# Mutating a nanobody against a DUF2384 domain-containing protein

The target was a DUF2384 domain-containing protein from an Actinomycetes bacterium.

Target sequence: MTYEDNLNGRIESERIDRLAEWLEATIGPRLTAMATATTAIEVGRIAHGKEDPPDELERRLRNLYAVVRLLTQRDRTDTPNEWLMAPNPELQNRTPVEALREGESPAPVWFAASPTF

Starting nanobody, numbered sequentially along the chain: EVQLVESGGGLVQPGGSLRLSCAASGFTLDNPFDAWFRQAPGKEREGVSGILNSNGRTYYADSVKGRFTISSDNAKNTVYLQMNSLRPEDTAVYYCARIPADFTVSGNEDDIGYWGKGTLVTVSS

The predicted pose of the binder on its target:
């Protein structure tokens, strides 16, 4: 655990619209929508405070946020977008986006995002 | 109330083996992901191996595939990591973690899931 990790704070203290806005800024609206099984328009409306997400979409957004946050906290040679869209041997050659869309558990994807290279 | 306790760390020569255990108590999580992470001096903590309780599927970092095996004994609420053919590069503090299927609590790495205090593994001549 690093000092920077502690300063990133608890996700539950942030509004879902701020979380969605951060995701759009970090990986873009299309990839955010793909990874959470929704549309870029829906993500945009949430990010701008125009609507609250259904419970399932909120869970998917928070799961994606945890993965992307981990990716940004590591010294890596790839970008979050490159990693999220690439087939991953640790995920049975699914992309992380595909694994997250399946929705069963984000934990294996979050685990796969842990290695440094 | 929730506790994870690692054991089995120690000093071992290259080529040797160790078996780590992680005993969990106070848990009522549905379908957790049980994992081992490690952190070597001066490096970021990295995932080593995991097992998804819902389907028994196992996961391994490329650096340990074929040498390490994760397993669980649900009756004892314990997760194991068998480490064979150990190398100096495996020297690290090893942590067990139990990660929920839902990250609604936090996006911070240390706030996701429950973590043990770690056990030191040293691989040295």
């Amino acid at each position: 655990m690093t000092y920077e990790d502690n300063l990133n704070g608890r996700i539950e203290s942030e509004r879902i619209d701020r979380l969605a806005e951060w995701l759009e800024a970090t990986i873009g609206p299309r990839l955010t929508a793909m990874a959470t099984a929704t549309t870029a328009i829906e993500v945009g409306r949430i990010a701008h405070g125009k609507e609250d997400p259904p419970d399932e979409l909120e869970r998917r957004l928070r799961n994606l946020y945890a993965v992307v946050r981990l990716l940004t906290q590591r010294d890596r040679t790839d970008t979050p977008n490159e990693w999220l869209m690439a087939p991953n041997p640790e995920l049975q050659n699914r992309t992380p986006v595909e694994a997250l869309r399946e929705g069963e558990s984000p934990a294996p994807v979050w685990f796969a995002a842990s290695p440094t290279f | 109330e929730v506790q994870l306790v690692e054991s089995g760390g120690g000093l071992v020569q290259p080529g040797g083996s160790l078996r780590l255990s992680c005993a969990a108590s106070g848990f009522t999580l549905d379908n957790p992901f049980d994992a081992w992470f490690r952190q070597a001096p001066g490096k970021e903590r990295e995932g080593v191996s995991g097992i998804l309780n819902s389907n028994g599927r196992t996961y391994y970092a490329d650096s340990v595939k074929g040498r390490f095996t994760i397993s669980s004994d649900n009756a004892k609420n314990t997760v194991y990591l068998q480490m064979n053919s150990l190398r100096p590069e495996d020297t690290a503090v090893y942590y067990c973690a139990r990660i929920p299927a839902d990250f609604t609590v936090s996006g911070n790495e240390d706030d996701i899931g429950y973590w043990g205090k770690g056990t030191l593994v040293t691989v040295s001549s």

All structures and outcomes below were computed from models of the interface, not measured.

## 1. Gly107→Met

The Gly107→Met variant was predicted to bind about as well as its parent, the starting nanobody. In CDR3, Gly107 had only grazed the target's Tyr65, Ala66 and Arg69, and the longer methionine found no lasting partner. The mutation was not kept.

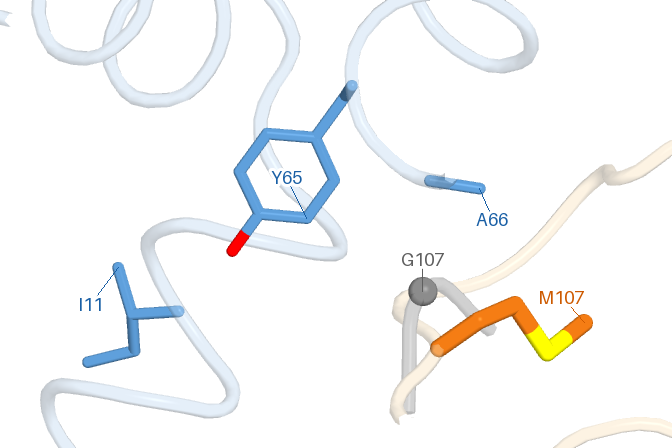
Gly107→Met, with the old residue in gray, the new one in orange, and target Ile11, Tyr65 and Ala66 in blue. The close-ups each come from a single predicted structure, whose polar contacts are dashed; the text goes by what most predictions agree on, which may be fewer bonds.

## 2. Phe103→Arg/Ile112→Ser

Applied to the parent, Phe103→Arg/Ile112→Ser strongly disfavored predicted binding. Phe103 in CDR3 had nestled among target Asn63, Ala66, Pro106, Ala107 and Trp110, its backbone hydrogen-bonded to Asn63. Arginine retained only Ala107 and Trp110, Ser112 gave up isoleucine's contact with Trp110, and the binder shifted. Polar side chains probably suited this largely nonpolar patch poorly.

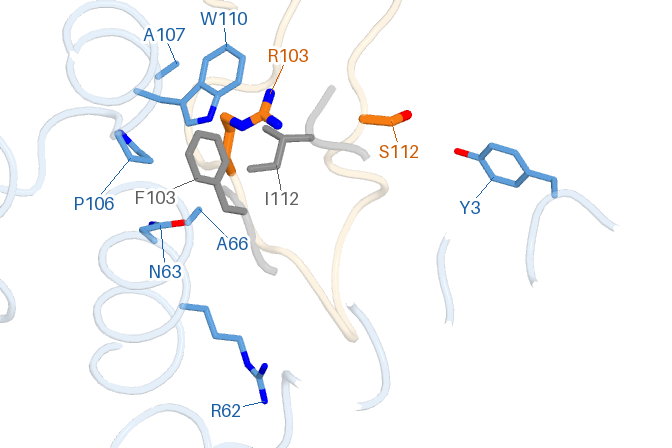
Phe103→Arg/Ile112→Ser, with target residues including Asn63, Ala107 and Trp110.

## 3. Ile99→Val/Phe103→Pro

The modelled interface after Ile99→Val/Phe103→Pro was plausibly less stable. In CDR3, Val99 still reached target Trp110 but no longer Ala107. The binder moved, and Pro103 touched only target Pro106. Proline's small ring and constrained backbone may explain the lost packing and the missing hydrogen bond to target Asn63.

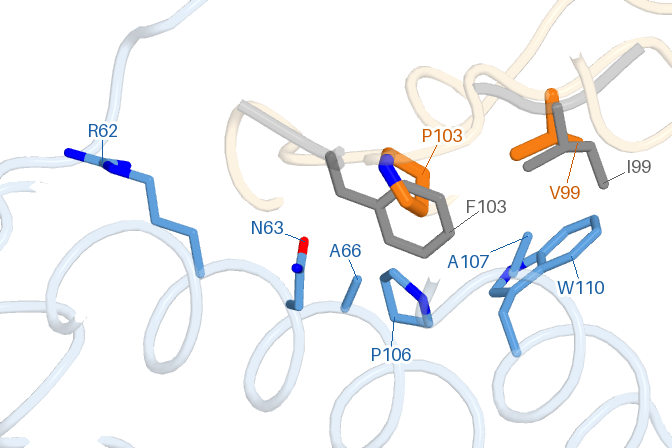
Ile99→Val/Phe103→Pro, with target Asn63, Pro106, Ala107 and Trp110.

## 4. Phe103→Leu

With Phe103→Leu applied, binding was expected to stay flat. Leucine preserved the phenylalanine's packing partners and its backbone hydrogen bond to target Asn63, suggesting that the site needed a well-fitting hydrophobic group, though not necessarily an aromatic one. The parent kept Phe103.

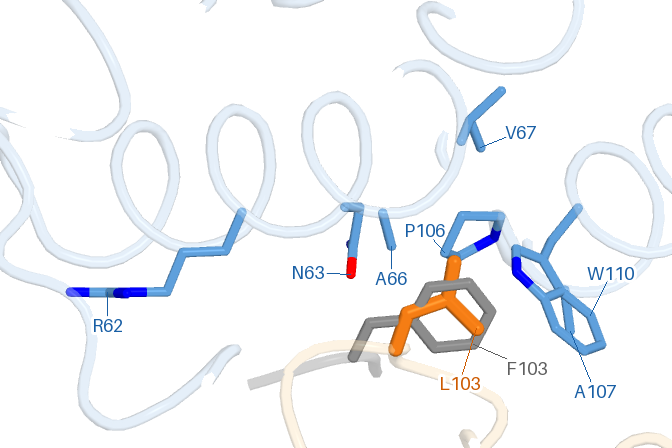
Phe103→Leu among target Asn63, Ala66, Pro106, Ala107 and Trp110.

## 5. Phe33→Met/Gly50→Leu

Here Phe33→Met/Gly50→Leu was examined. Predicted binding was greatly diminished, and no reliable complex emerged. In the parent, Phe33 of CDR1 had covered target Ala107, Pro108 and Phe111, while Gly50 of CDR2 lay just within reach of Phe111. Losing the flat ring, crowding that surface with leucine, or both could have been responsible.

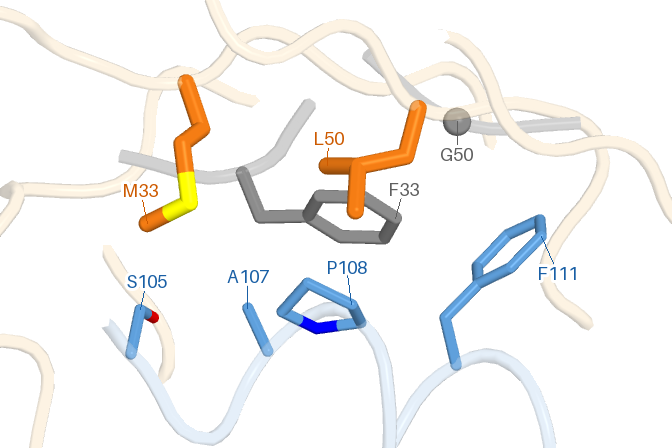
Phe33→Met/Gly50→Leu, with target Ala107, Pro108 and Phe111.

## 6. Phe103→Tyr/Asp111→Glu

The Phe103→Tyr/Asp111→Glu variant was predicted to bind less tightly than the parent. In a shifted complex, Tyr103 packed only against target Ala66, and Glu111 lost aspartate's faint contact with target Arg10. Tyrosine's hydroxyl may have been hard to bury where phenylalanine and leucine fitted, although it was not tested alone.

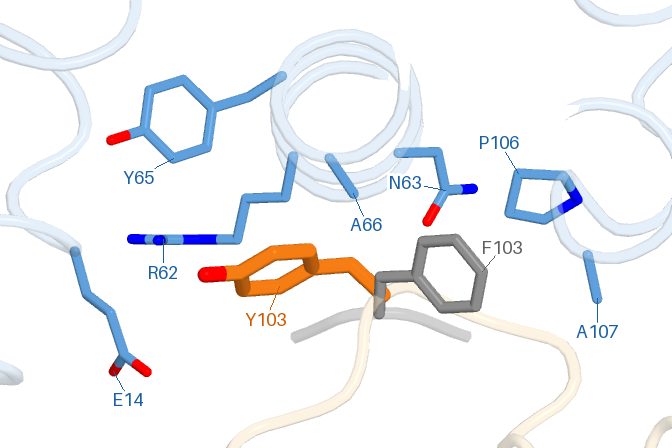
Phe103→Tyr, with target Asn63, Ala66, Pro106 and Ala107.

## 7. Val105→Pro/Gly107→Ala

Applied to the parent, Val105→Pro/Gly107→Ala strongly disfavored computed binding. Both CDR3 positions had been marginal to the interface, and they now met target Ala66 and Arg10, respectively. However, the binder moved, breaking its Glu44 salt bridge to target Arg74 and its Phe103 hydrogen bond to target Asn63. Both mutations restrict backbone freedom, which may have reshaped the loop.

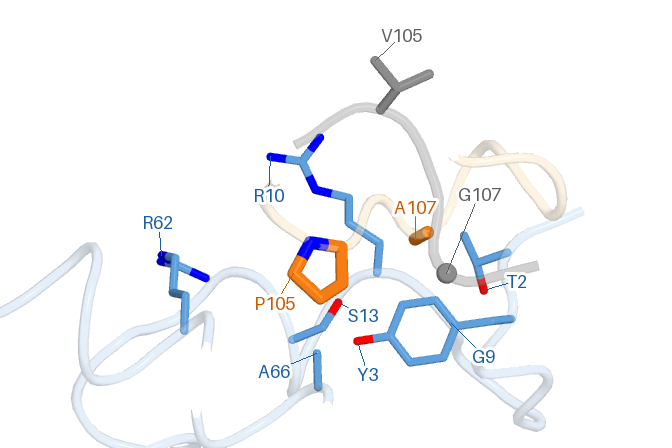
Val105→Pro/Gly107→Ala near target Arg10 and Ala66, with the parent overlaid on the new pose.

## 8. Tyr59→Ala/Asp102→Ser

After Tyr59→Ala/Asp102→Ser, the interface was predicted to be far less stable, and the binder could not be placed with confidence. Tyr59 in CDR2 had rested on target Pro108 and Phe111, and Asp102 in CDR3 against target Arg59. Shortening both presumably removed support at separate sites.

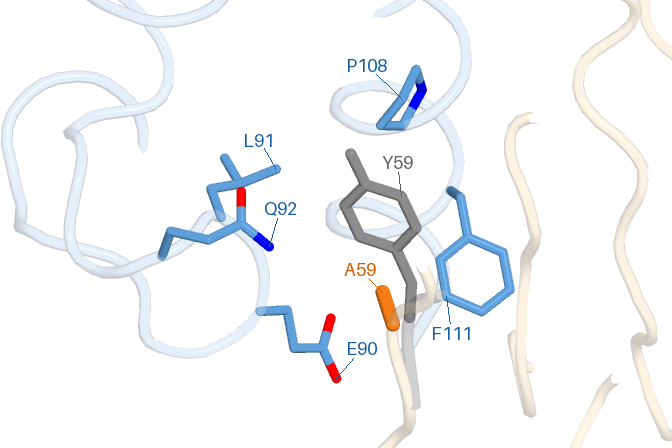
Tyr59→Ala overlaid on the parent's pose, near target Pro108 and Phe111.

## 9. Phe33→Asp/Tyr59→Asn

With Phe33→Asp/Tyr59→Asn applied, binding was expected to drop steeply, and no dependable arrangement was found. The two aromatic rings had shared target Pro108 and Phe111. Small polar groups, which are costly to strip of water, were probably poor cover for that hydrophobic surface.

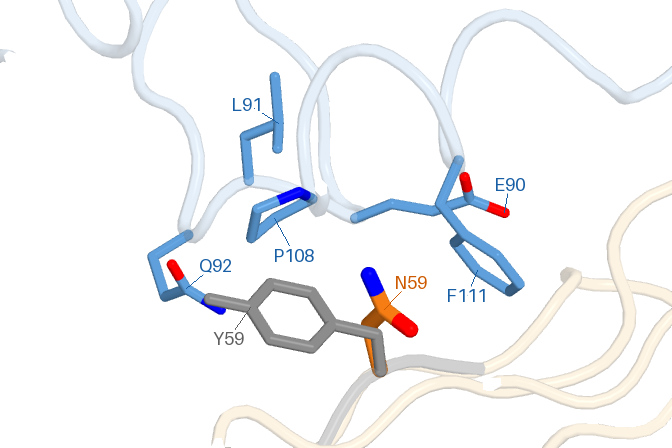
Tyr59→Asn overlaid on the parent's pose, near target Gln92, Pro108 and Phe111.

## 10. Ile99→Gly

Here Ile99→Gly was examined. It sharply diminished predicted binding and left the binder's placement uncertain. Isoleucine had leaned on target Ala107 and Trp110. Glycine offered no side chain for that packing and may also have loosened the base of CDR3.

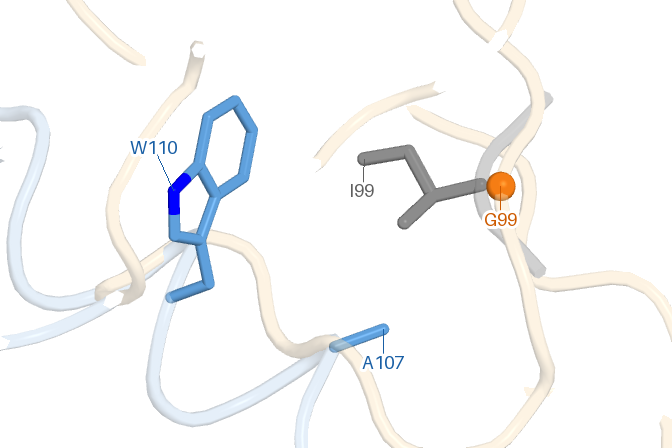
Ile99→Gly overlaid on the parent's pose, beside target Ala107 and Trp110.

## 11. Glu109→Tyr

The Glu109→Tyr variant was predicted to bind more tightly and became the parent. This CDR3 glutamate had touched target Leu70 and Trp110 and formed a salt bridge with Arg74. Tyrosine instead lay against target Ile11, Tyr65 and Arg69, where its broad ring plausibly repaid the lost charge pair.

The binder's Leu52 and Ala101 also engaged target Ser105, and its Asp102 formed a salt bridge with target Arg59. Those contacts had appeared in design 3 too, so they did not guarantee a gain.

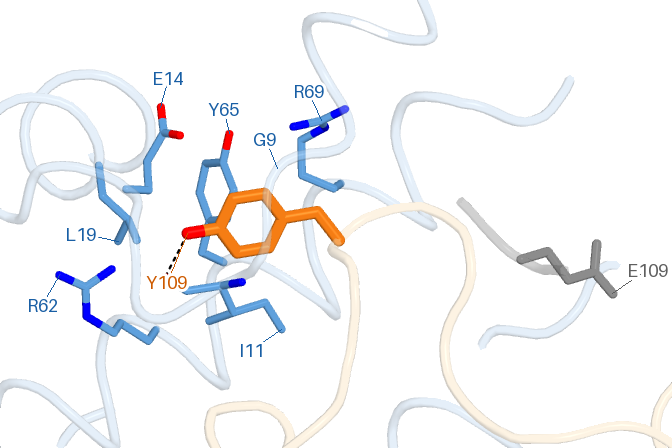
Glu109→Tyr near target Ile11, Tyr65 and Arg69, with the old binder overlaid on the new pose.

## 12. Gly50→Ser/Thr58→Gly

Applied to the new parent, Gly50→Ser/Thr58→Gly strongly disfavored predicted binding, yielding no convincing complex. These CDR2 residues had merely brushed target Phe111 and Gln92, respectively, so direct contacts did not explain the result. A change in loop shape was one possibility.

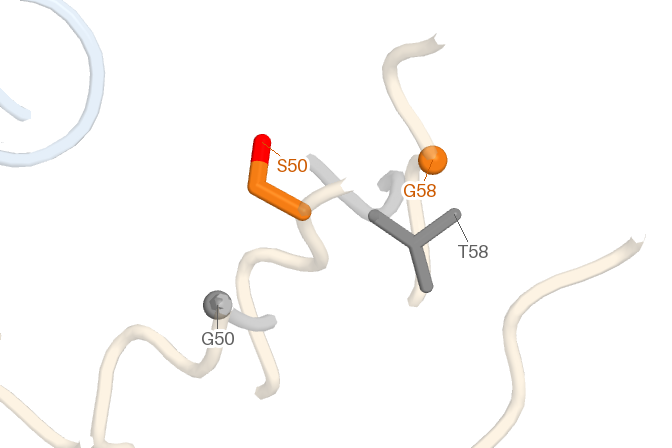
Gly50→Ser/Thr58→Gly, with no target residue near enough to draw.

## 13. Phe103→Asp/Tyr109→Leu

The modelled interface after Phe103→Asp/Tyr109→Leu was plausibly much less stable. Close packing gave way to glancing contacts, Asp103 with target Asn63 and Pro106, and Leu109 with target Arg74 and Trp110. The binder shifted and lost salt bridges to target Arg59 and Arg69. Together with design 2, this suggested that neither charge suited position 103.

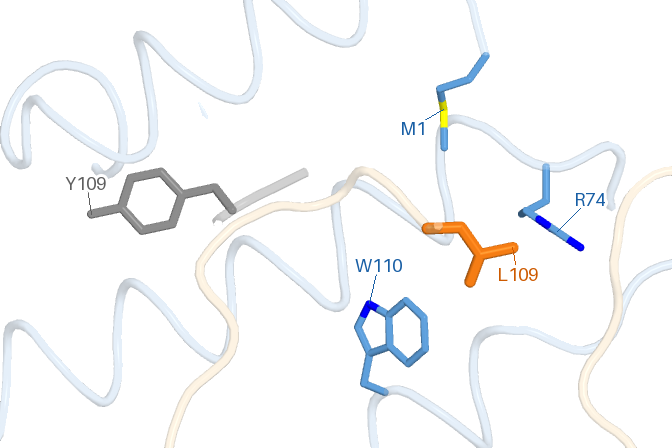
Tyr109→Leu near target Arg74 and Trp110, with the parent overlaid on the new pose.

## 14. Arg57→Asp/Ile99→Val

With Arg57→Asp/Ile99→Val applied, binding was expected to go up, and both mutations were carried forward. Arg57 in CDR2 had sat near the target's likewise positive Arg94. Aspartate made no persistent contact, so any benefit from it may have been relief of repulsion. Val99 held target Trp110 while releasing Ala107, and the binder's Tyr109 gained target Arg62. The two contributions could not be separated.

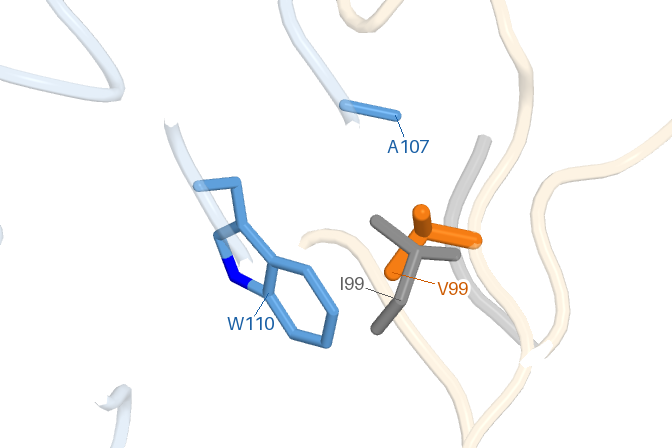
Ile99→Val beside target Ala107 and Trp110.

## 15. Pro32→Tyr/Val99→Ala

Here Pro32→Tyr/Val99→Ala was examined. Predicted binding was enhanced, and this design became the parent. Position 32 in CDR1 had no stable target partner before or after, while alanine's methyl group still reached target Trp110.

Elsewhere, the binder's Glu44 regained its salt bridge to target Arg74, its Phe103 repacked against Asn63, and its Thr58 backbone bonded to Gln92. The gain may therefore have come indirectly, from how the loops settled.

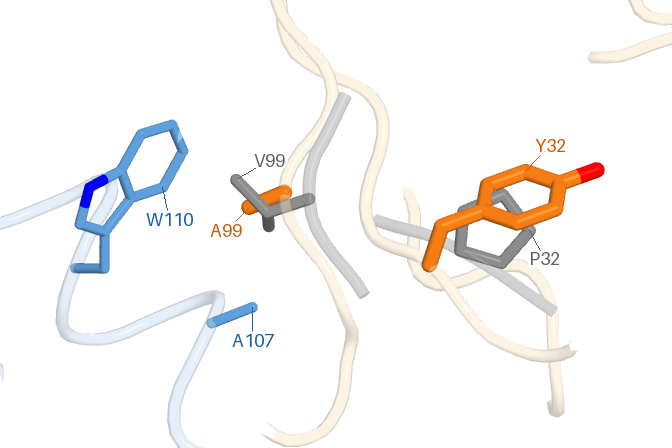
Pro32→Tyr/Val99→Ala, with target Ala107 and Trp110.

## 16. Thr58→Tyr/Tyr109→Asp

The Thr58→Tyr/Tyr109→Asp variant was predicted to bind far less tightly than the parent. Position 58 kept its backbone hydrogen bond to target Gln92. Tyr109, however, had been lying on target Arg62, Tyr65 and Ala66, and aspartate held none of them, making the missing ring the likelier cause.

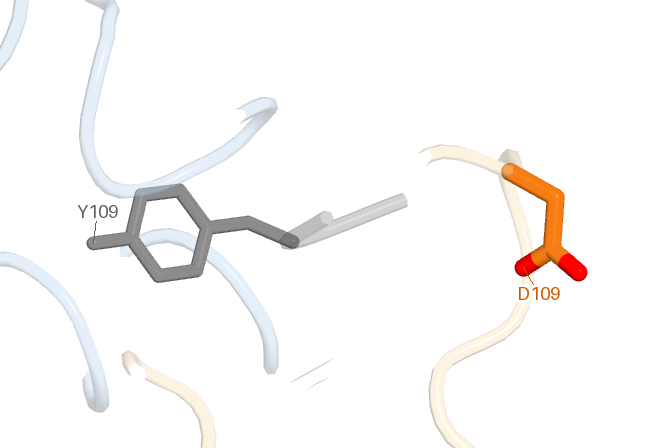
Tyr109→Asp, with the parent overlaid on the new pose and no target residue near enough to draw.

## 17. Ala101→Leu/Asp110→Gln

Applied to the parent, Ala101→Leu/Asp110→Gln strongly disfavored computed binding. In CDR3, Leu101 retained the backbone hydrogen bond to target Ser105. Asp110 had made a salt bridge to target Arg69 and a hydrogen bond to Gln73, whereas neutral glutamine met target Ile11, Ser13 and Arg62. The binder shifted, and the new contacts apparently failed to offset those lost.

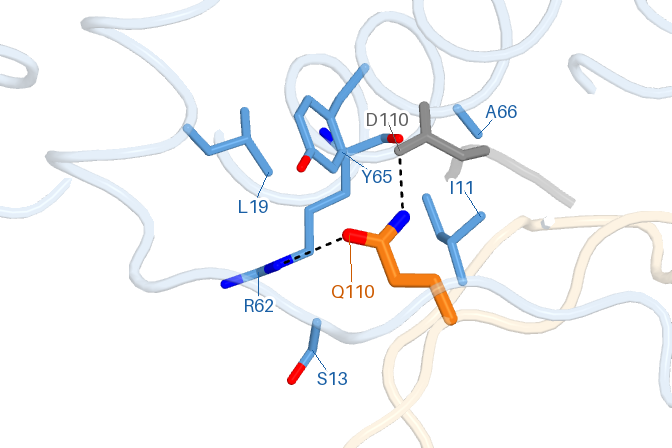
Asp110→Gln near target Ile11, Ser13 and Arg62, with the parent overlaid on the new pose.

## What this target wants from a binder

Design 15 was the best overall, predicted to bind far better than the start. It carried Pro32→Tyr/Arg57→Asp/Ile99→Ala/Glu109→Tyr.

Final sequence: EVQLVESGGGLVQPGGSLRLSCAASGFTLDNYFDAWFRQAPGKEREGVSGILNSNGDTYYADSVKGRFTISSDNAKNTVYLQMNSLRPEDTAVYYCARAPADFTVSGNYDDIGYWGKGTLVTVSS

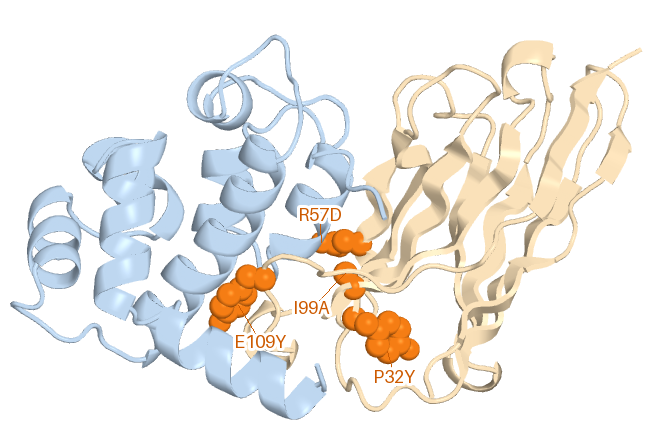
The final complex, with the target pale blue, the binder pale orange, and side chains that differ from the start as orange spheres.

The predictions favored hydrophobic cover for the target helix bearing Ala107, Pro108, Trp110 and Phe111. The binder supplied it through aromatic Phe33, Phe37 and Tyr59, along with Ile112 and Phe103, where leucine served about equally. Position 99 appeared to need a nonpolar side chain against target Trp110, though alanine sufficed.

Around that core, the models favored tyrosine at binder position 109, the only gain traced to a single mutation. They also favored keeping the binder's acidic Glu44 and Asp110 opposite target Arg74 and Arg69, and possibly removing the positive charge at 57.

They disfavored glycine at binder position 99. On evidence from paired mutations only, they also argued against charge, proline or tyrosine at 103, removing the rings at 33, 59 or 109, enlarging Gly50, neutralizing Asp110, and stiffening CDR3 at 105 and 107.